A phenylalanine on one helix of ribosome-binding factor A from Chloroflexota offers a broad, greasy ring to a binder, and nearby runs a stretch rich in charged residues. A nanobody was modelled against this site while a script made swaps, each on the parent sequence, meaning the best design up to that point. Every structure and effect described here came from computer prediction, and none was confirmed by experiment.

The target: MQASRRTERVNVLLRQKLSEIIAQEMKDPRLAHIITIVHVGISRDLRHAKVFTSVLGGPEESNAAVETLNAASGFLRRELTTRVSLKTIPFLSFILDNSIEEGTYILRKITEVGSKDSSEDTSDEQ

The starting nanobody: QVQLVESGGGLVQAGGSLRLSCAASGFTSNGQITWWYRQAPGKEREWVAAIFGSGGLTWYADSVKGRFTISRDNAKNTVYLQMNSLKPEDTAVYYCNVLYFRSDGGRDDYWGQGTQVTVSA

Co-folded model of the target and the binder:
Amino acid sequence: MQASRRTERVNVLLRQKLSEIIAQEMKDPRLAHIITIVHVGISRDLRHAKVFTSVLGGPEESNAAVETLNAASGFLRRELTTRVSLKTIPFLSFILDNSIEEGTYILRKITEVGSKDSSEDTSDEQ
Amino acid sequence: QVQLVESGGGLVQAGGSLRLSCAASGFTSNGQITWWYRQAPGKEREWVAAIFGSGGLTWYADSVKGRFTISRDNAKNTVYLQMNSLKPEDTAVYYCNVLYFRSDGGRDDYWGQGTQVTVSA
């Protein structure tokens, strides 16, 4: 399990540094307000990283943001080379992640059920 | 040869409308980030609107939100800025900008020459 600890440290580093690069280098600092790097999953050989991305907005906005980030993936990888001390800098693939929105949705449902009718709580047992 | 050419500027009465165009040649701007900026005399250049990717994500400065609409026609390789309910405060030179991400990992920053918009009271 040495590889999983090593890869997890790399995942955390990449998440941090990619978030910084996006905020600093993508010409409009408000991009950092609508795009969130949720987590990174690097491959076992450390050559490829899936970058799980949450985007503020609906499905069309989310897809356009991810499309743009993938178009910029070479630039973002190049910026990483000057900011991290890794032997191998992975190629990046940006993937939409809706885990933050799912958490917000679930919290709203819990709050709504708790304020209206306790009988609806029994329907949420899955 | 790479070009961005703005057009559609002019003189208009307050409350009027104009449609600016930014035509790209020598590269495909689809999938990239395109901005409109403006610069009024004696002021710093300010960001106005942006369109990302093939057009699914747009963003606006608060001062123009609800009045301006950015859009793109991918077949014509052209981005538009529809400006409605124009105010004298919108008077500026409007610039189109494309951030182009190259396959070698570089980034090019293309600018047009600007088009003047003048809104009379």
């Amino acid at each position: 399990m040495q590889a999983s600890r090593r890869t997890e440290r790399v995942n955390v580093l990449l998440r941090q540094k990619l978030s910084e690069i996006i905020a600093q280098e993508m010409k409009d600092p408000r991009l950092a307000h609508i795009i969130t790097i949720v987590h990174v999953g690097i491959s076992r050989d450390l050559r490829h990283a899936k970058v799980f991305t949450s985007v503020l907005g609906g499905p069309e906005e989310s897809n356009a943001a991810v499309e743009t980030l993938n178009a910029a993936s070479g630039f973002l990888r190049r910026e990483l080379t000057t900011r991290v001390s890794l032997k191998t800098i992975p190629f990046l693939s940006f993937i939409l992640d809706n885990s933050i929105e799912e958490g917000t949705y679930i919290l709203r449902k819990i709050t709504e059920v708790g304020s209206k009718d306790s009988s609806e709580d029994t329907s949420d047992e899955q | 040869q790479v070009q961005l050419v703005e057009s559609g500027g002019g003189l208009v009465q307050a409350g009027g409308s104009l449609r600016l165009s930014c035509a790209a040649s020598g590269f495909t701007s689809n999938g990239q980030i395109t901005w409109w900026y403006r610069q009024a005399p004696g002021k710093e250049r300010e960001w106005v609107a942006a369109i990302f990717g093939s057009g699914g994500l747009t963003w606006y400065a608060d001062s123009v939100k609800g009045r301006f609409t950015i859009s793109r026609d991918n077949a014509k390789n052209t981005v538009y800025l529809q400006m409605n309910s124009l105010k004298p405060e919108d008077t500026a030179v409007y610039y189109c900008n494309v951030l182009y991400f190259r396959s070698d990992g570089g980034r090019d920053d293309y600018w047009g020459q600007g088009t003047q918009v003048t809104v009379s009271a």

Numbering is sequential along each chain, with no antibody scheme applied, and all swaps are in the nanobody.

The first mutant was W35K, in CDR1, where the tryptophan had rested against the target's K27 and D28. Predicted affinity rose, and this became the parent sequence. The lysine hydrogen-bonded to the backbone of target M26 and K27, suggesting that a slender, flexible donor suited this stretch better than a bulky ring.

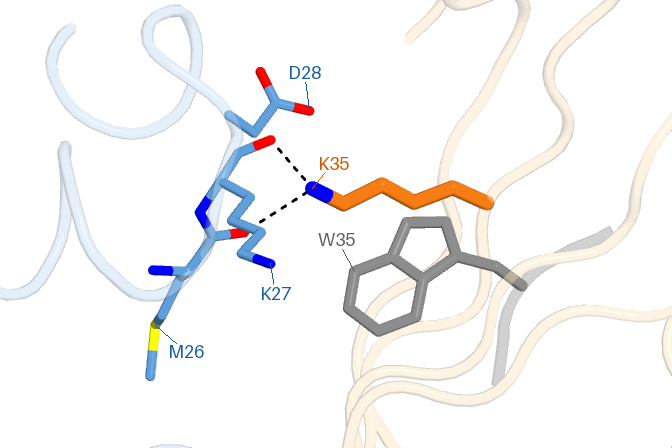
W35K beside target M26, K27 and D28, with the old side chain gray, the new one orange and target residues blue. In every panel, a dashed line is a polar contact in that particular model; a bond that most other predictions lack is treated as absent in the text.

G56N replaced a CDR2 glycine that only grazed target E61. It came out behind in the prediction. The asparagine reached target E60, but the binder's F52 lost contact with target M26 and L69, perhaps because the loop shifted.

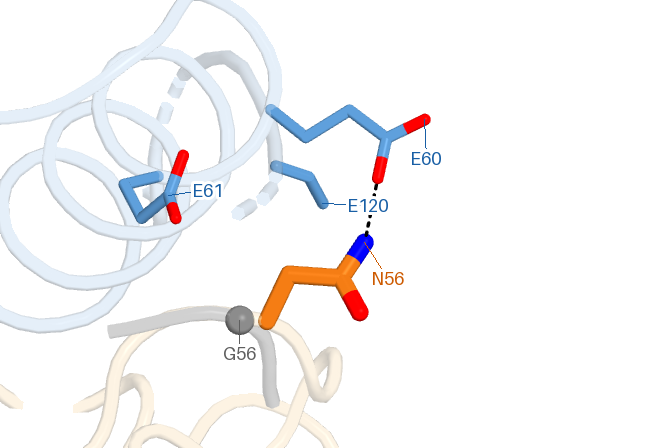
G56N with target E60 and E61.

Nearby, G53D changed a glycine in light contact with target T68. The calculation strongly disfavored it and could not place the nanobody reliably. There may have been no room for a charged side chain so close to the helix.

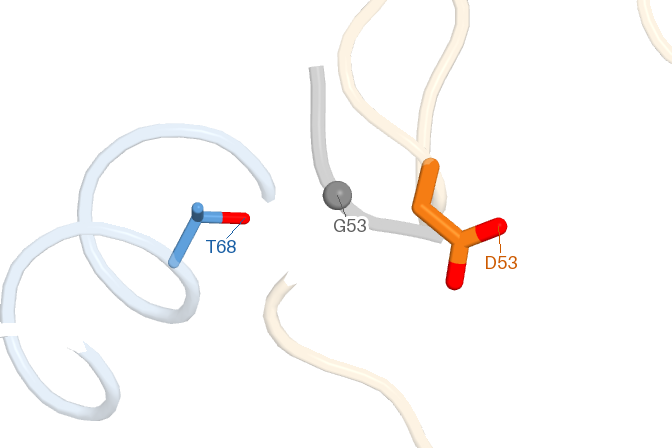
G53D with target T68.

In CDR3, G105L altered a glycine whose backbone hydrogen-bonded to target R78. Predicted affinity fell. The leucine lay against target G74 and the hydrogen bond disappeared, apparently a poor trade.

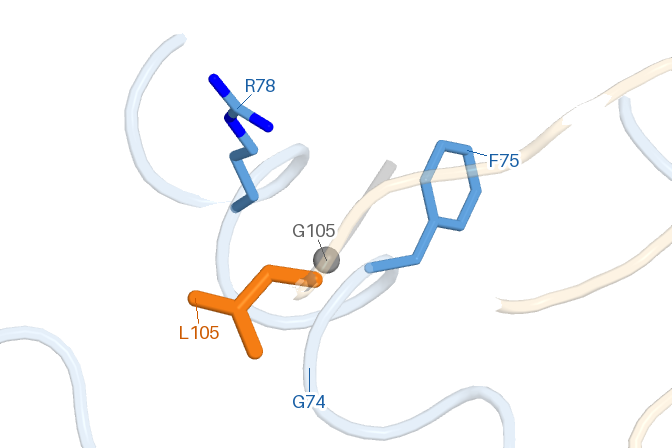
G105L with target G74, F75 and R78.

D109K reversed the charge of a CDR3 aspartate that formed a salt bridge with target K27. The prediction hardly moved, and the parent sequence stayed. Although the swap put two positive charges close together, the binder's G105 gained a backbone hydrogen bond to target F75. Either the rearrangement compensated or the bridge was worth little.

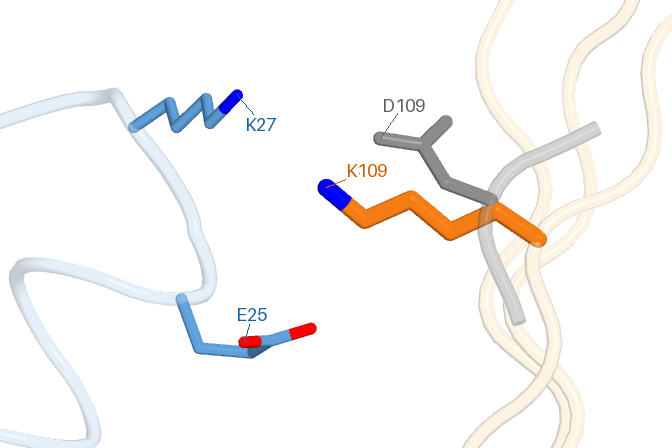
D109K with target E25 and K27.

R107Q took out a CDR3 arginine that leaned on target F75, sat near K27, and held E25 through both a salt bridge and a bond to its backbone. The calculation disfavored this mutant. Glutamine still touched F75 but lost both links to E25, which probably accounted for the drop.

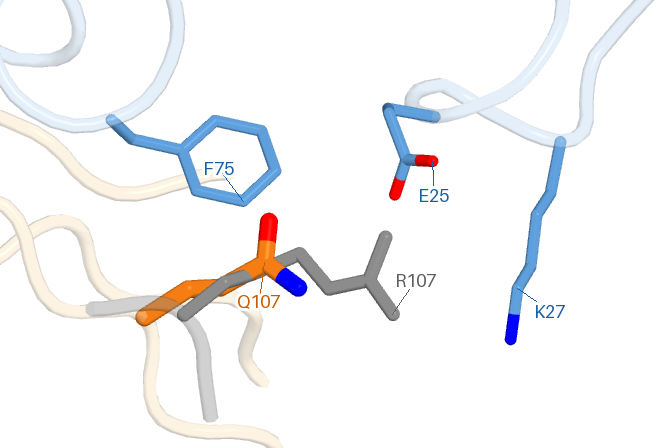
R107Q with target E25, K27 and F75.

R107G removed that same side chain entirely, and predicted affinity again fell. The glycine scarcely reached target F75. Both results pointed to the value of a long, positive side chain that could engage target E25.

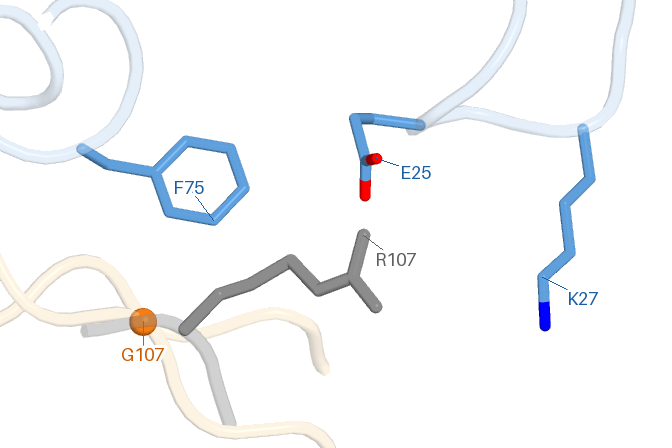
R107G with target E25, K27 and F75.

F101Y added a hydroxyl to the CDR3 ring that sat against target M26, A72 and F75. It came out ahead in the prediction and joined W35K in the parent sequence. The tyrosine kept A72 and F75, touched A71 and hydrogen-bonded to E25. It likely gained by adding a polar anchor while preserving most of the hydrophobic fit.

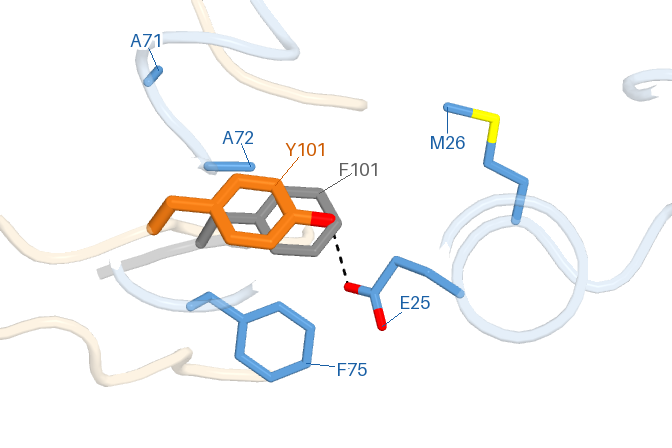
F101Y with target E25, M26, A71, A72 and F75.

Y101T then shortened the residue that spanned target E25, A71, A72 and F75. Predicted affinity fell sharply, and no dependable binding arrangement emerged. Threonine also carries a hydroxyl, but presumably lacked the reach and flat surface of the ring.

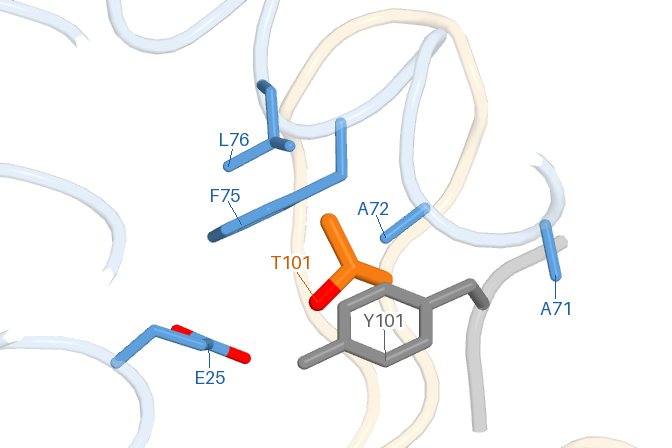
Y101T laid onto the parent's pose, with target E25, A71, A72 and F75.

The next mutant combined G31R in CDR1 with L57Y in CDR2. The glycine had brushed target E67, T68 and A71, while the leucine had contacted I34, I35, E61 and A65. The pair came out far ahead in the prediction, and both swaps were carried forward. The arginine lay against target A71 and hydrogen-bonded to its backbone. The tyrosine covered target I34, V55, E61 and A65 and bonded to the backbone of L56. Each added a plausible anchor, so the credit could not be divided.

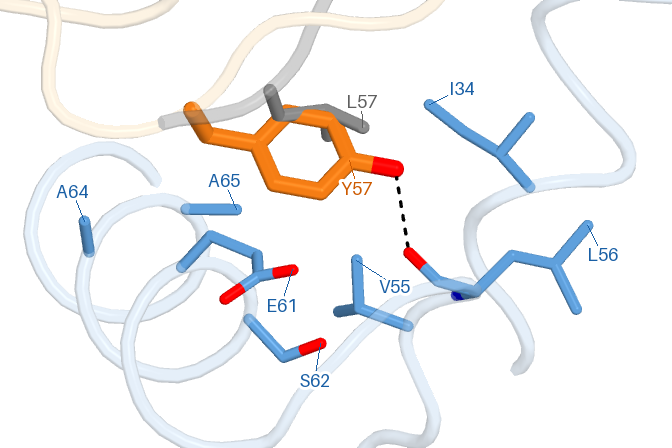
L57Y with target I34, V55, L56, E61 and A65.

F52Y put a hydroxyl on the CDR2 ring nestled among target I34, I35, A65 and T68. The calculation disfavored it. The tyrosine lost I34 and found no hydrogen bond on the target, so this largely nonpolar patch probably had nothing to offer a polar tip.

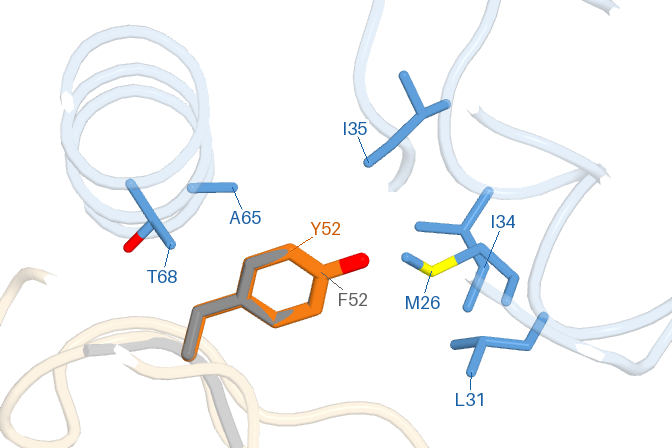
F52Y with target I34, I35, A65 and T68.

Q32L and Y101K arrived together. The CDR1 glutamine had made only slight contact with target T68, whereas the tyrosine had bonded to E25 and rested on A72 and F75. This mutant came out far behind in the prediction, with no trustworthy placement on the target. Losing the ring would fit the Y101T result, though Q32L may also have contributed.

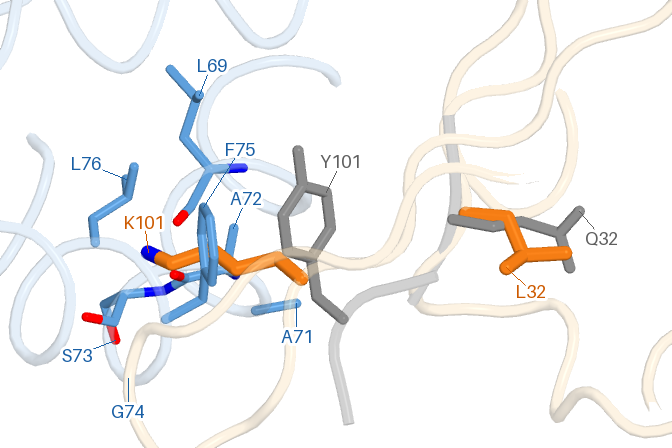
Y101K and Q32L laid onto the parent's pose, with target A71, A72 and F75.

Another pair, G56K and D109G, changed the glycine skimming target E61 and A64 and the aspartate paired with target K27. Predicted affinity fell steeply. Neither new residue held a steady contact, and the binder's F52 and Y57 both slipped off target I34. That disturbance may explain the loss, but it could not be pinned on either swap.

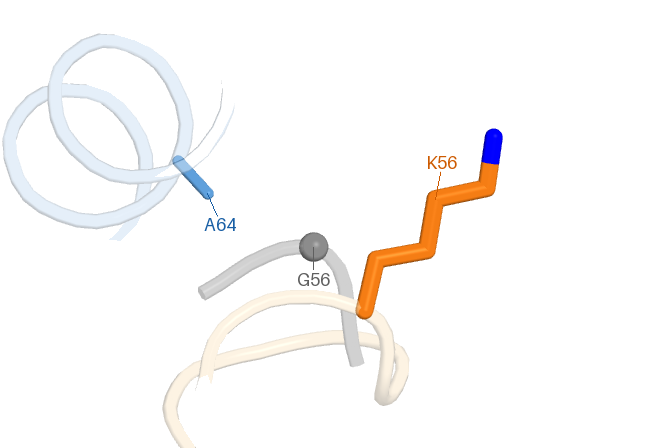
G56K with target A64.

G106D introduced an acid at a CDR3 glycine on the fringe of target F75 and R78. Predicted affinity held level, and the swap was not kept. The aspartate did form a salt bridge with R78, but such a pair may barely repay the cost of shedding water.

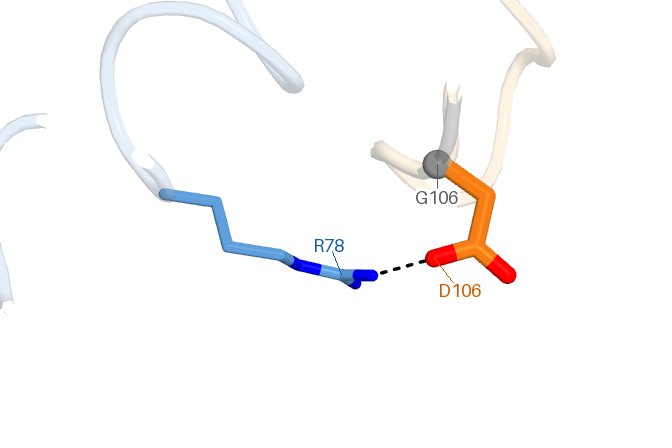
G106D with target R78.

Y57M replaced the tyrosine that covered target I34, V55, E61 and A65 and bonded to the L56 backbone. It was disfavored by the calculation. Methionine retained V55, E61 and A65 but gave up I34 and the hydrogen bond, suggesting that hydrophobic length alone was not enough.

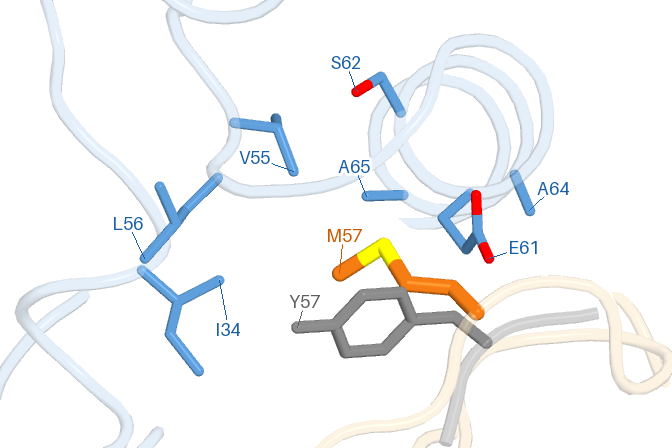
Y57M with target I34, V55, L56, E61 and A65.

K35H changed the lysine, which in this parent bonded to the backbone of target E25, touched L31 and lay near K27. Predicted affinity dropped a long way. The histidine settled against target M26 without that bond, and the binder's Y37 and W47 lost their hydrogen bonds to target M26 and D28. Like the original tryptophan, this ring seemed a poorer match for the backbone here than a flexible amine.

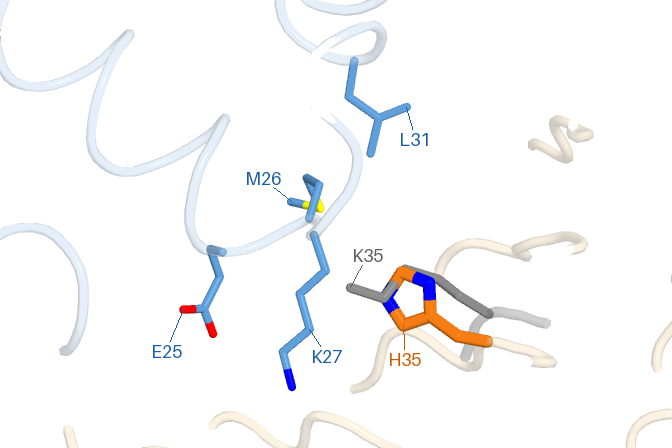
K35H with target E25, M26, K27 and L31.

Y57V put a small, branched side chain in place of the tyrosine stretching from target I34 to A65. It came out behind in the prediction. Valine only grazed target I34, V55, E61 and A65 and made no bond to L56. As with methionine, the likely deficit was the ring's breadth and its hydroxyl.

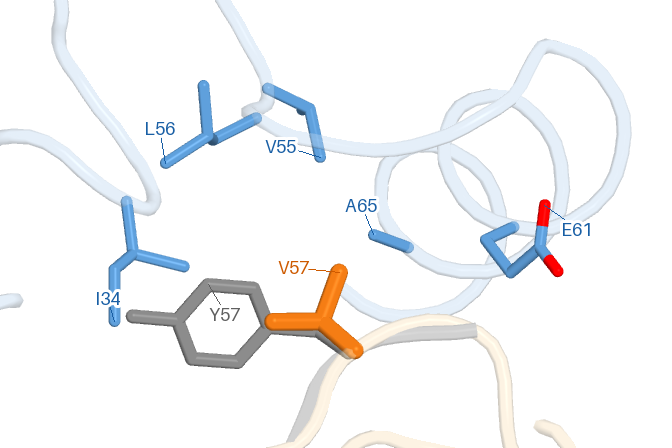
Y57V with target I34, V55, L56, E61 and A65, the parent laid onto the new pose.

G56E returned to the glycine at the edge of target E61 and A64. The calculation saw no real difference, so the glycine stayed. The glutamate rested on A64, and the contacts did not explain why it was tolerated when asparagine had not been.

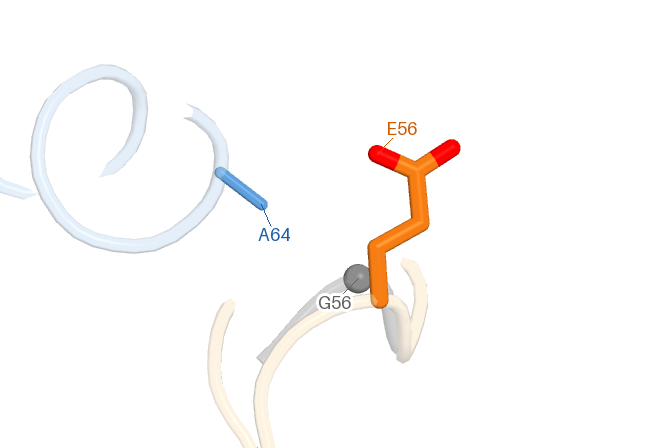
G56E with target A64.

The best design overall carried G31R, W35K, L57Y and F101Y. It came out far ahead of the start in the prediction, with a confidently modelled interface.

Its sequence: QVQLVESGGGLVQAGGSLRLSCAASGFTSNRQITKWYRQAPGKEREWVAAIFGSGGYTWYADSVKGRFTISRDNAKNTVYLQMNSLKPEDTAVYYCNVLYYRSDGGRDDYWGQGTQVTVSA

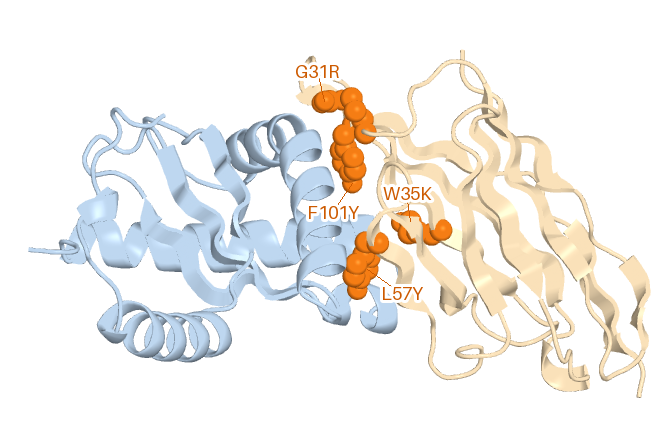
The final complex, with the target pale blue, the nanobody pale orange and side chains that differ from the start as orange spheres.

For this target, the predictions favored three aromatic rings, each matched to its surroundings. Binder position 101 did best with tyrosine, lying on target A72 and F75 while bonding to E25. Position 57 also preferred tyrosine, covering target I34, V55, E61 and A65 and reaching the L56 backbone. Position 52, on the greasy patch around target I34 and I35, preferred plain phenylalanine.

Around target E25, the calculation favored long, positive side chains: lysine at binder position 35 for the backbone and arginine at 107 for the carboxylate. Arginine at 31 bonded to the backbone of target A71, though its benefit was never tested alone. The swaps to avoid, by these predictions, were rings at 35, non-aromatic residues at 57 or 101, aspartate at 53 and leucine at 105. No replacement improved on glycine at 56, and neither adding a salt bridge to target R78 nor reversing the charge opposite K27 made much difference to predicted affinity.